User: The target is a dodecin domain-containing protein from Natronococcus.

Target sequence: MTAVKVIRVMGTSDESWEDAAHEAFREASQSVDDISGVNVEKWTADVEDGEIIEYKVTTEIAFPVQH

Starting binder: DNEAVQRLIDLQFELLKLADEIVRSIGDEKIIKEKLKELEEITKLIEEVAKELSEFLYKFYKNQHKQNYKQVMDIIEKLKKALQ

Folding the sequences together gives this model.
Amino acid sequence: MTAVKVIRVMGTSDESWEDAAHEAFREASQSVDDISGVNVEKWTADVEDGEIIEYKVTTEIAFPVQH
Amino acid sequence: DNEAVQRLIDLQFELLKLADEIVRSIGDEKIIKEKLKELEEITKLIEEVAKELSEFLYKFYKNQHKQNYKQVMDIIEKLKKALQ
Repeated sequence: MTAVKVIRVMGTSDESWEDAAHEAFREASQSVDDISGVNVEKWTADVEDGEIIEYKVTTEIAFPVQH
Repeated sequence: DNEAVQRLIDLQFELLKLADEIVRSIGDEKIIKEKLKELEEITKLIEEVAKELSEFLYKFYKNQHKQNYKQVMDIIEKLKKALQ
């Protein structure tokens, strides 16, 4: 039985939520091995004059931990 | 194992692609409705794949599925208000 740890990483993009999530996963992959689950917890946007100017994604990234 | 995990990651990105497409379609209620239905289907599939992996992952994703839909609806409302 393997313990699972969850970290929260936020990514941002001026183009899309998909790109913002890629940024978050890229950061997480530098810190952890073998990501076993991903949850997009929150996706928000900053809106100005009827346009989205920044996409924000908060992800929860699960991975196995052994001791 | 790794295939199911990769599938979960892929499905999460497809979910975000649908959200991106929805906000690009503001003004076309038919397209928004269609893509919201696809988003619900993807959310259910994520839960099913997670359940095959472990009870932890099933609970992890199940708690978040309703929030995905709500967050898209909140942003749609924000954008529609800005267009008024």

Advisor: All structures and binding effects here come from computation rather than measurement.

User: What does V5->R/F13->M do to the binder?

Advisor: Predicted binding is about unchanged, so the starting design remains the reference. Both positions lie in helix 1. R5 only grazes target S36, where valine rested, and M13 keeps the phenylalanine's contacts with target E18, A21 and H22 but misses F25. An aromatic ring at 13 seems dispensable.

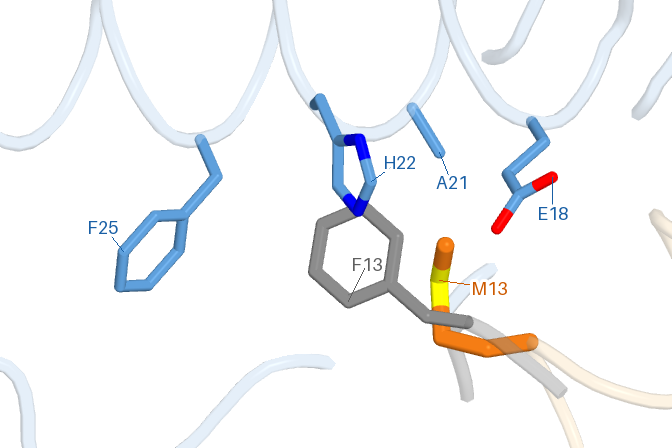
F13->M beside target E18, A21, H22 and F25, with the old side chain gray, the new one orange and target residues blue. Throughout, dashed lines are the polar contacts of just the one model drawn; the text follows the consensus of the predictions, so the two can differ.

User: And L16->F, also in helix 1?

Advisor: It is predicted to bind about as tightly, and is not kept. Leucine sits among target W17, E18, V40 and W43, and the larger ring also reaches A21 and V57. Binder Q64 and Q71 lose contacts, however, which may offset the extra burial.

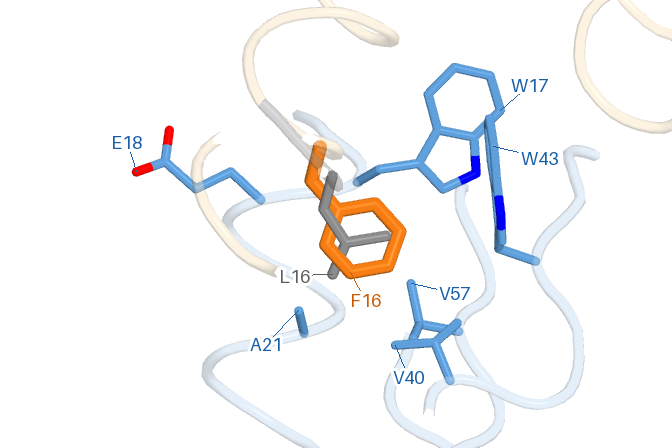
L16->F with target W17, E18, A21, V40, W43 and V57.

User: How does R24->K fare?

Advisor: This mutant is predicted to bind more tightly and becomes the reference. The helix 1 arginine brushes target E15 and S16, while lysine, also positive, brushes E15 and Y55. Such faint contacts do not explain the gain.

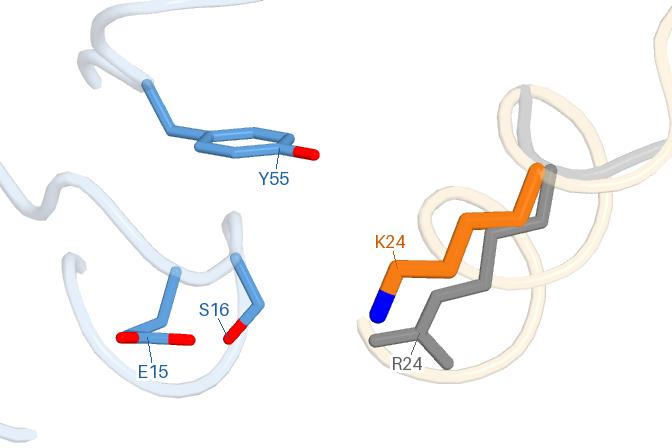
R24->K near target E15, S16 and Y55.

User: What about L16->M?

Advisor: The prediction is much weaker binding, so leucine stays. Methionine keeps the same target neighbors and adds A21, but binder F56 and F60 in helix 3 lose contacts. Perhaps a flexible, unbranched chain seats the helices less well, though the local contacts show no defect.

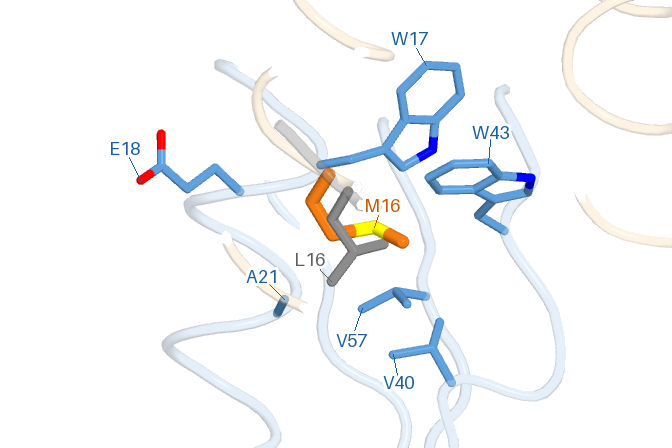
L16->M among target W17, E18, A21, V40, W43 and V57.

User: Suppose helix 1 gets V5->L/I9->A/F13->L.

Advisor: That is predicted to bind more weakly and is set aside. L5 still meets target S36, but A9 loses isoleucine's contact with V38, and L13 retains H22 while leaving A21 and F25. Reduced hydrophobic coverage is a plausible cause, though no single mutation can be blamed.

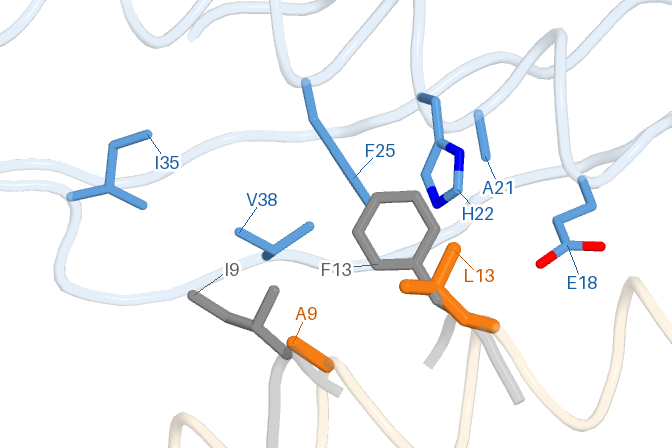
F13->L and I9->A with target E18, A21, H22, F25, I35 and V38.

User: What happens with L16->I/Y61->F/Q71->H?

Advisor: It is predicted to bind far more weakly, and the reference holds. I16 no longer reaches target W43. In helix 3, F61 lacks the hydroxyl for tyrosine's hydrogen bond to the target V38 backbone, and H71 loses glutamine's bonds to the E41 and W43 backbone. Any of these losses could contribute.

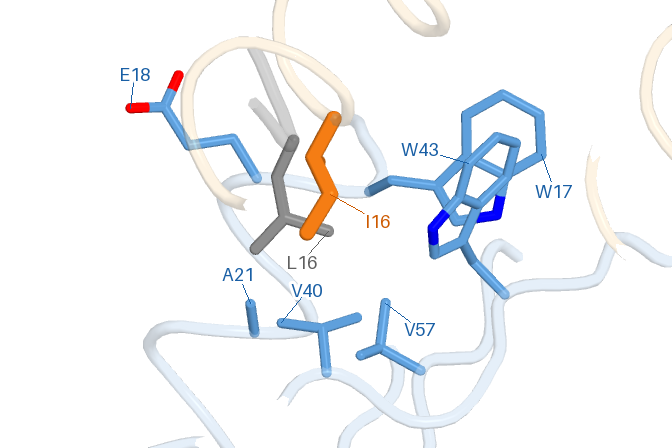
L16->I alongside target W17, E18, A21, V40, W43 and V57.

User: And Q71->D/V72->F in helix 3?

Advisor: Tighter binding is predicted, making this the new reference. D71 gives up glutamine's backbone bonds and has no lasting target contact. F72, however, touches both target W17 and W43, where valine touched only W43, and binder Q64 gains a bond to the V40 backbone. Aromatic packing against the tryptophans is a likely benefit, but the mutations are not tested separately.

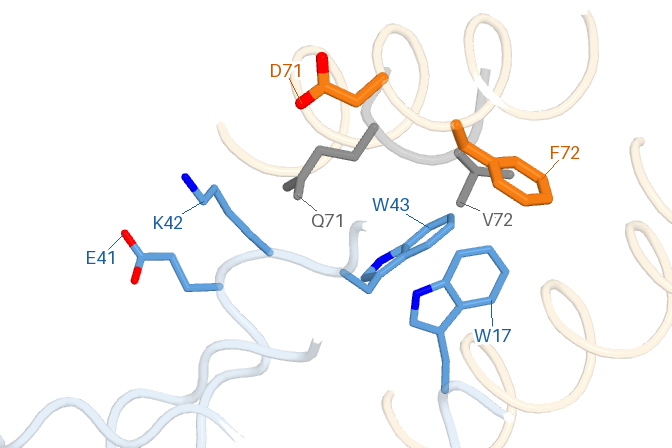
Q71->D and V72->F with target W17, E41, K42 and W43.

User: What comes of L15->F/D20->E/V23->I?

Advisor: This mutant is predicted to bind much more weakly and is dropped. No reliable bound arrangement emerges, so its contacts are unknown. In the reference's helix 1, L15 meets target W43, V23 meets W17 and I52, and D20 hydrogen-bonds to the W17 and E18 backbone. Enlarging all three may crowd a close fit.

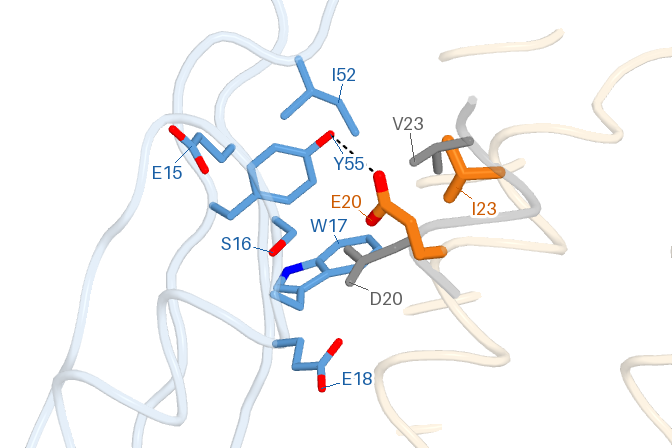
D20->E and V23->I with target E15, S16, W17, E18, I52 and Y55.

User: How about F60->L/N68->Y in helix 3?

Advisor: The pair is predicted to bind more weakly, so neither is kept. Binder position 60 hardly engages the target with either residue. Y68 lies along target E41, K42 and W43, trading asparagine's bond to the E41 backbone for one to V40, while binder Q64 loses touch with E41. The ring may disturb the polar fit along this strand.

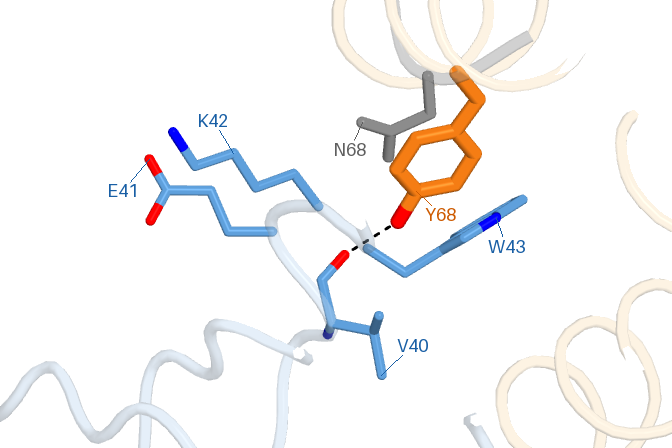
N68->Y against target V40, E41, K42 and W43.

User: What does Q12->L/L16->I/F72->V give?

Advisor: Binding is predicted to be far weaker, with no trustworthy placement on the target, and the reference stands. Leucine's side chain cannot make the hydrogen bonds from Q12, in helix 1, to the target V38 and V40 backbone. The other mutations reshape residues touching W17 and W43, so polar and hydrophobic anchors may fail together.

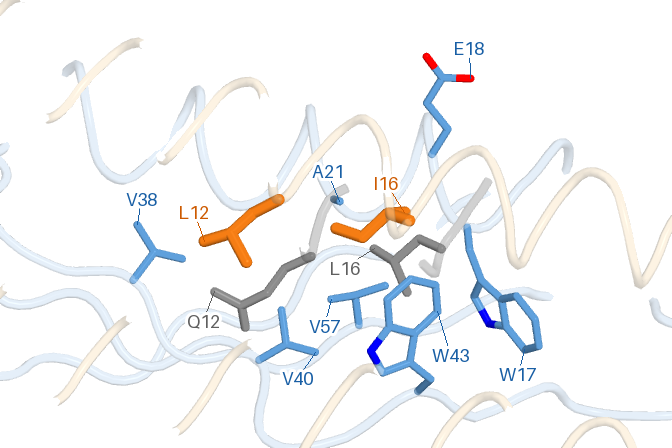
L16->I and Q12->L with target W17, E18, A21, V38, V40, W43 and V57.

User: And F72->Y/I75->W?

Advisor: They are predicted to weaken binding and are not adopted. Y72 still touches both target tryptophans, and W75 keeps W17 while exchanging T44 for A45. Further along helix 3, binder K78 loses target V47 and L79 loses E51, suggesting that the added bulk shifts the helix.

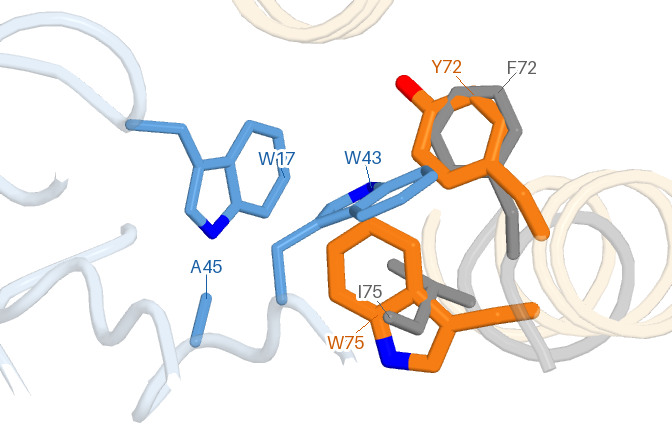
I75->W and F72->Y near target W17, W43 and A45, with the old binder laid onto the new pose.

User: What about Q12->N/L16->Y/I75->V?

Advisor: The mutant is predicted to bind much more weakly and is discarded. The shorter N12 bonds to the target V38 backbone but not to V40. Y16 gains E18 and A21 but leaves W17, and V75 loses T44. Shortened reach and a hydroxyl in a hydrophobic patch could both be costly.

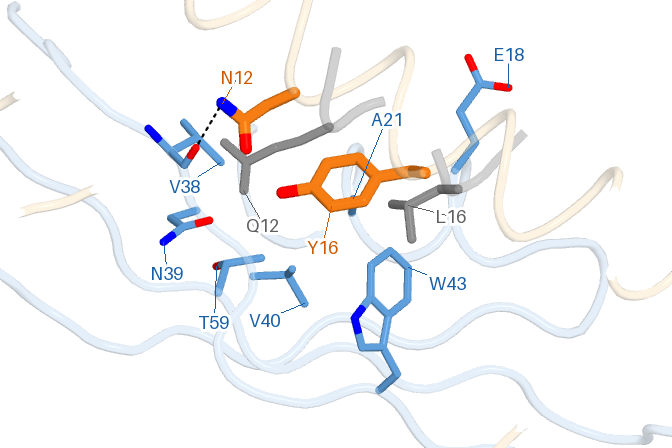
L16->Y and Q12->N with target E18, A21, V38, N39, V40, W43 and T59.

User: How does Q12->E/V23->S/K24->H compare?

Advisor: Predicted binding weakens, leaving the reference in place. E12 keeps the target V40 backbone bond but loses the one to V38, consistent with glutamate accepting hydrogen bonds while glutamine can also donate them. S23 loses target I52, and H24 only skims Y55. Their separate effects are unresolved.

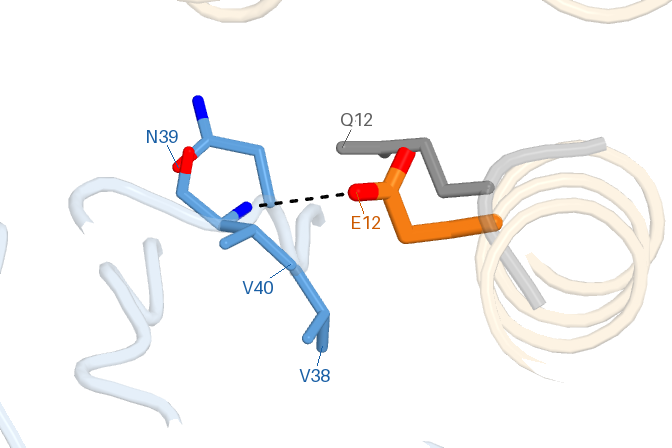
Q12->E beside target V38, N39 and V40.

User: Take K24->R/N68->T/A82->E.

Advisor: It is predicted to bind more weakly and is not retained. R24 remains peripheral, restoring a residue that fared worse earlier. T68 touches target W43 but loses the E41 backbone bond. Near the end of helix 3, E82 keeps target G50 and adds D49, where like charges may repel.

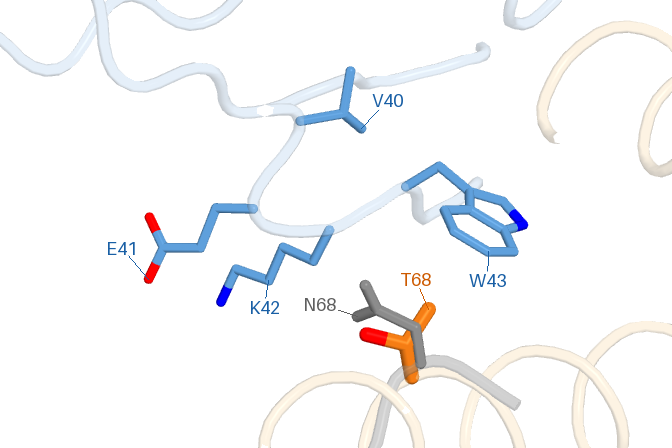
N68->T with target V40, E41, K42 and W43.

User: What is the effect of F13->Y/F60->I?

Advisor: Predicted binding stays about level, and so the reference stays too. Y13 meets target A21 and H22 just as phenylalanine does. I60 loses only faint contacts with target N39 and E60, so the ring at binder position 60 appears to offer little.

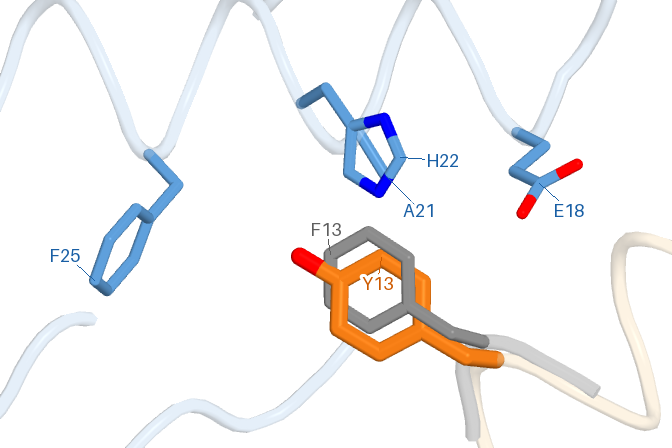
F13->Y near target E18, A21, H22 and F25.

User: And N68->S/A82->L?

Advisor: This combination is predicted to bind more weakly and is left out. L82 adds target D49 to alanine's G50 contact. S68 keeps W43 but lacks the E41 backbone bond, and binder Q64 loses its bond to N39. The same bonds vanish in the threonine mutant, hinting that asparagine supports this network.

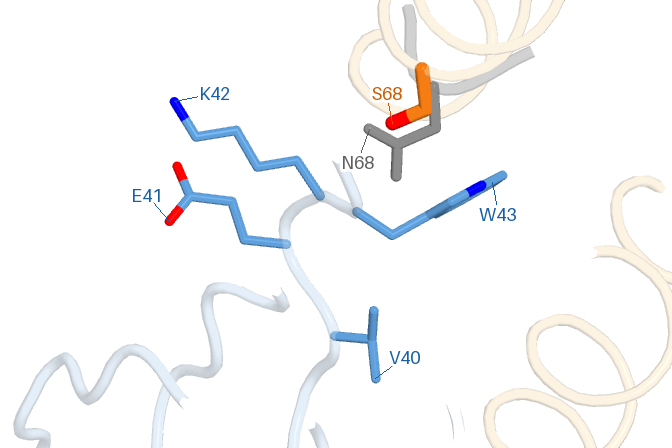
N68->S with target V40, E41, K42 and W43.

User: What happens with A19->F/V23->I/K24->N in helix 1?

Advisor: Much weaker binding is predicted, so none carries forward. F19 still touches target W17 and W43, I23 still touches W17 and I52, and N24 loses lysine's light contacts. Binder I9, Q64 and K78 lose contacts elsewhere, suggesting that bulk beside W17 pushes the binder out of position.

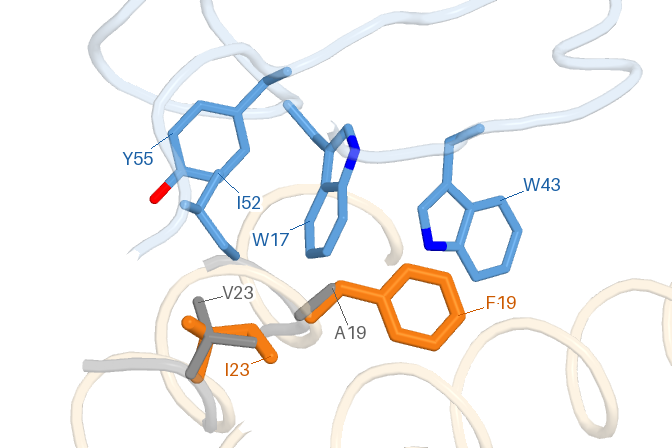
V23->I and A19->F with target W17, W43, I52 and Y55.

User: How about Y61->S/N68->F?

Advisor: It is predicted to bind far more weakly, and the reference is unchanged. S61 scarcely reaches target N39, which tyrosine rested against. F68 keeps W43, but its ring cannot hydrogen-bond to the E41 backbone. Binder Q64 also loses its bonds to N39 and V40, so the grip on this strand probably loosens.

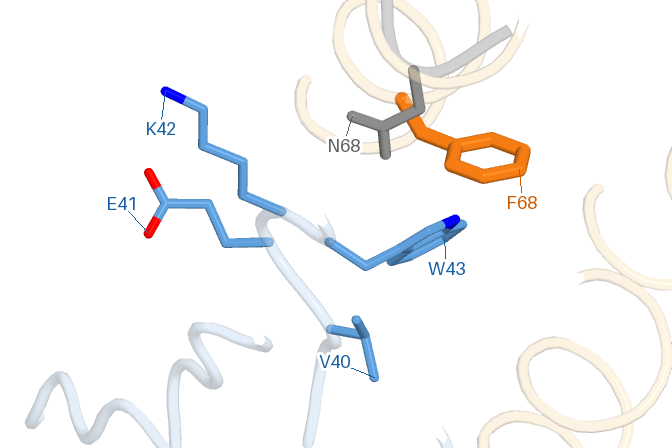
N68->F beside target V40, E41, K42 and W43.

User: What does N2->H/L18->T/F60->K do?

Advisor: This mutant is predicted to bind more tightly and takes over as the reference. Binder positions 2 and 18, in helix 1, have no stable target contact before or after. K60 replaces a lightly engaged ring with a salt bridge to target E60. That charge pairing is the likeliest explanation, although it is not isolated.

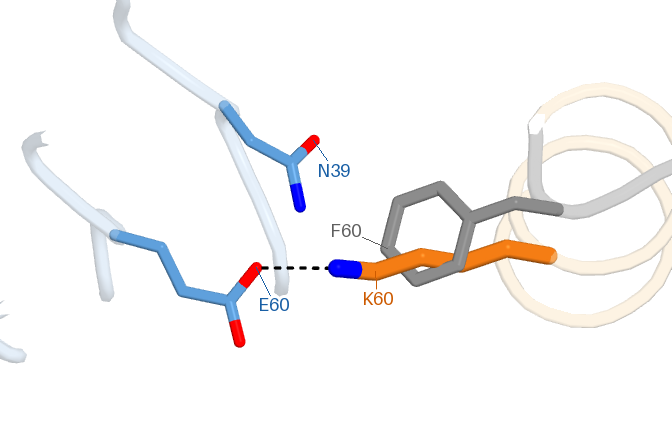
F60->K with target N39 and E60.

User: Which design is best overall, and what does this target want?

Advisor: The best carries N2->H/L18->T/R24->K/F60->K/Q71->D/V72->F. It has a confidently modelled interface and is predicted to bind far more tightly than the start.

Final binder: DHEAVQRLIDLQFELLKTADEIVKSIGDEKIIKEKLKELEEITKLIEEVAKELSEFLYKKYKNQHKQNYKDFMDIIEKLKKALQ

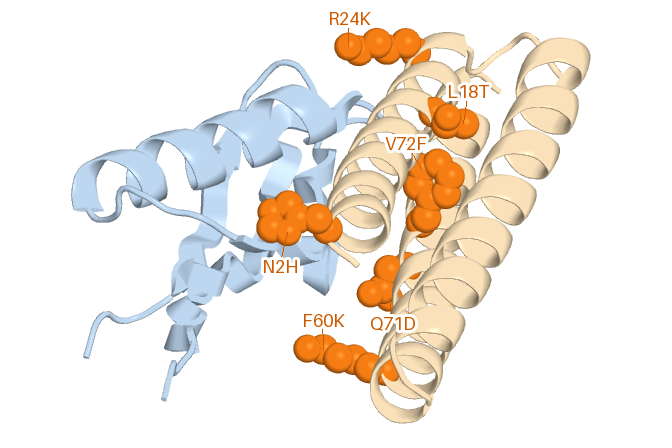
The whole final complex, with the target pale blue, the binder pale orange and side chains that differ from the start as orange spheres.

The predictions favor a close hydrophobic fit around target W17 and W43, supplied by binder L15, L16, A19, V23, F72 and I75, with L79 against target I52. Position 16 suits leucine and tolerates phenylalanine.

They also favor side-chain amides at binder Q12, Q64 and N68, which hydrogen-bond to the target backbone between V38 and E41, with Y61 resting against N39. Binder D20 bonds to the W17 and E18 backbone. Around the edge, the final model pairs binder K60 with target E60 and binder D71 with target K42, while K24 bonds to the E15 backbone.

Binder position 13 appears to accept methionine or tyrosine. The predictions argue against methionine at 16 and, less directly because those mutations come in groups, against replacing Q12 or N68, isoleucine or tyrosine at 16, and extra bulk at 19, 23 or 75.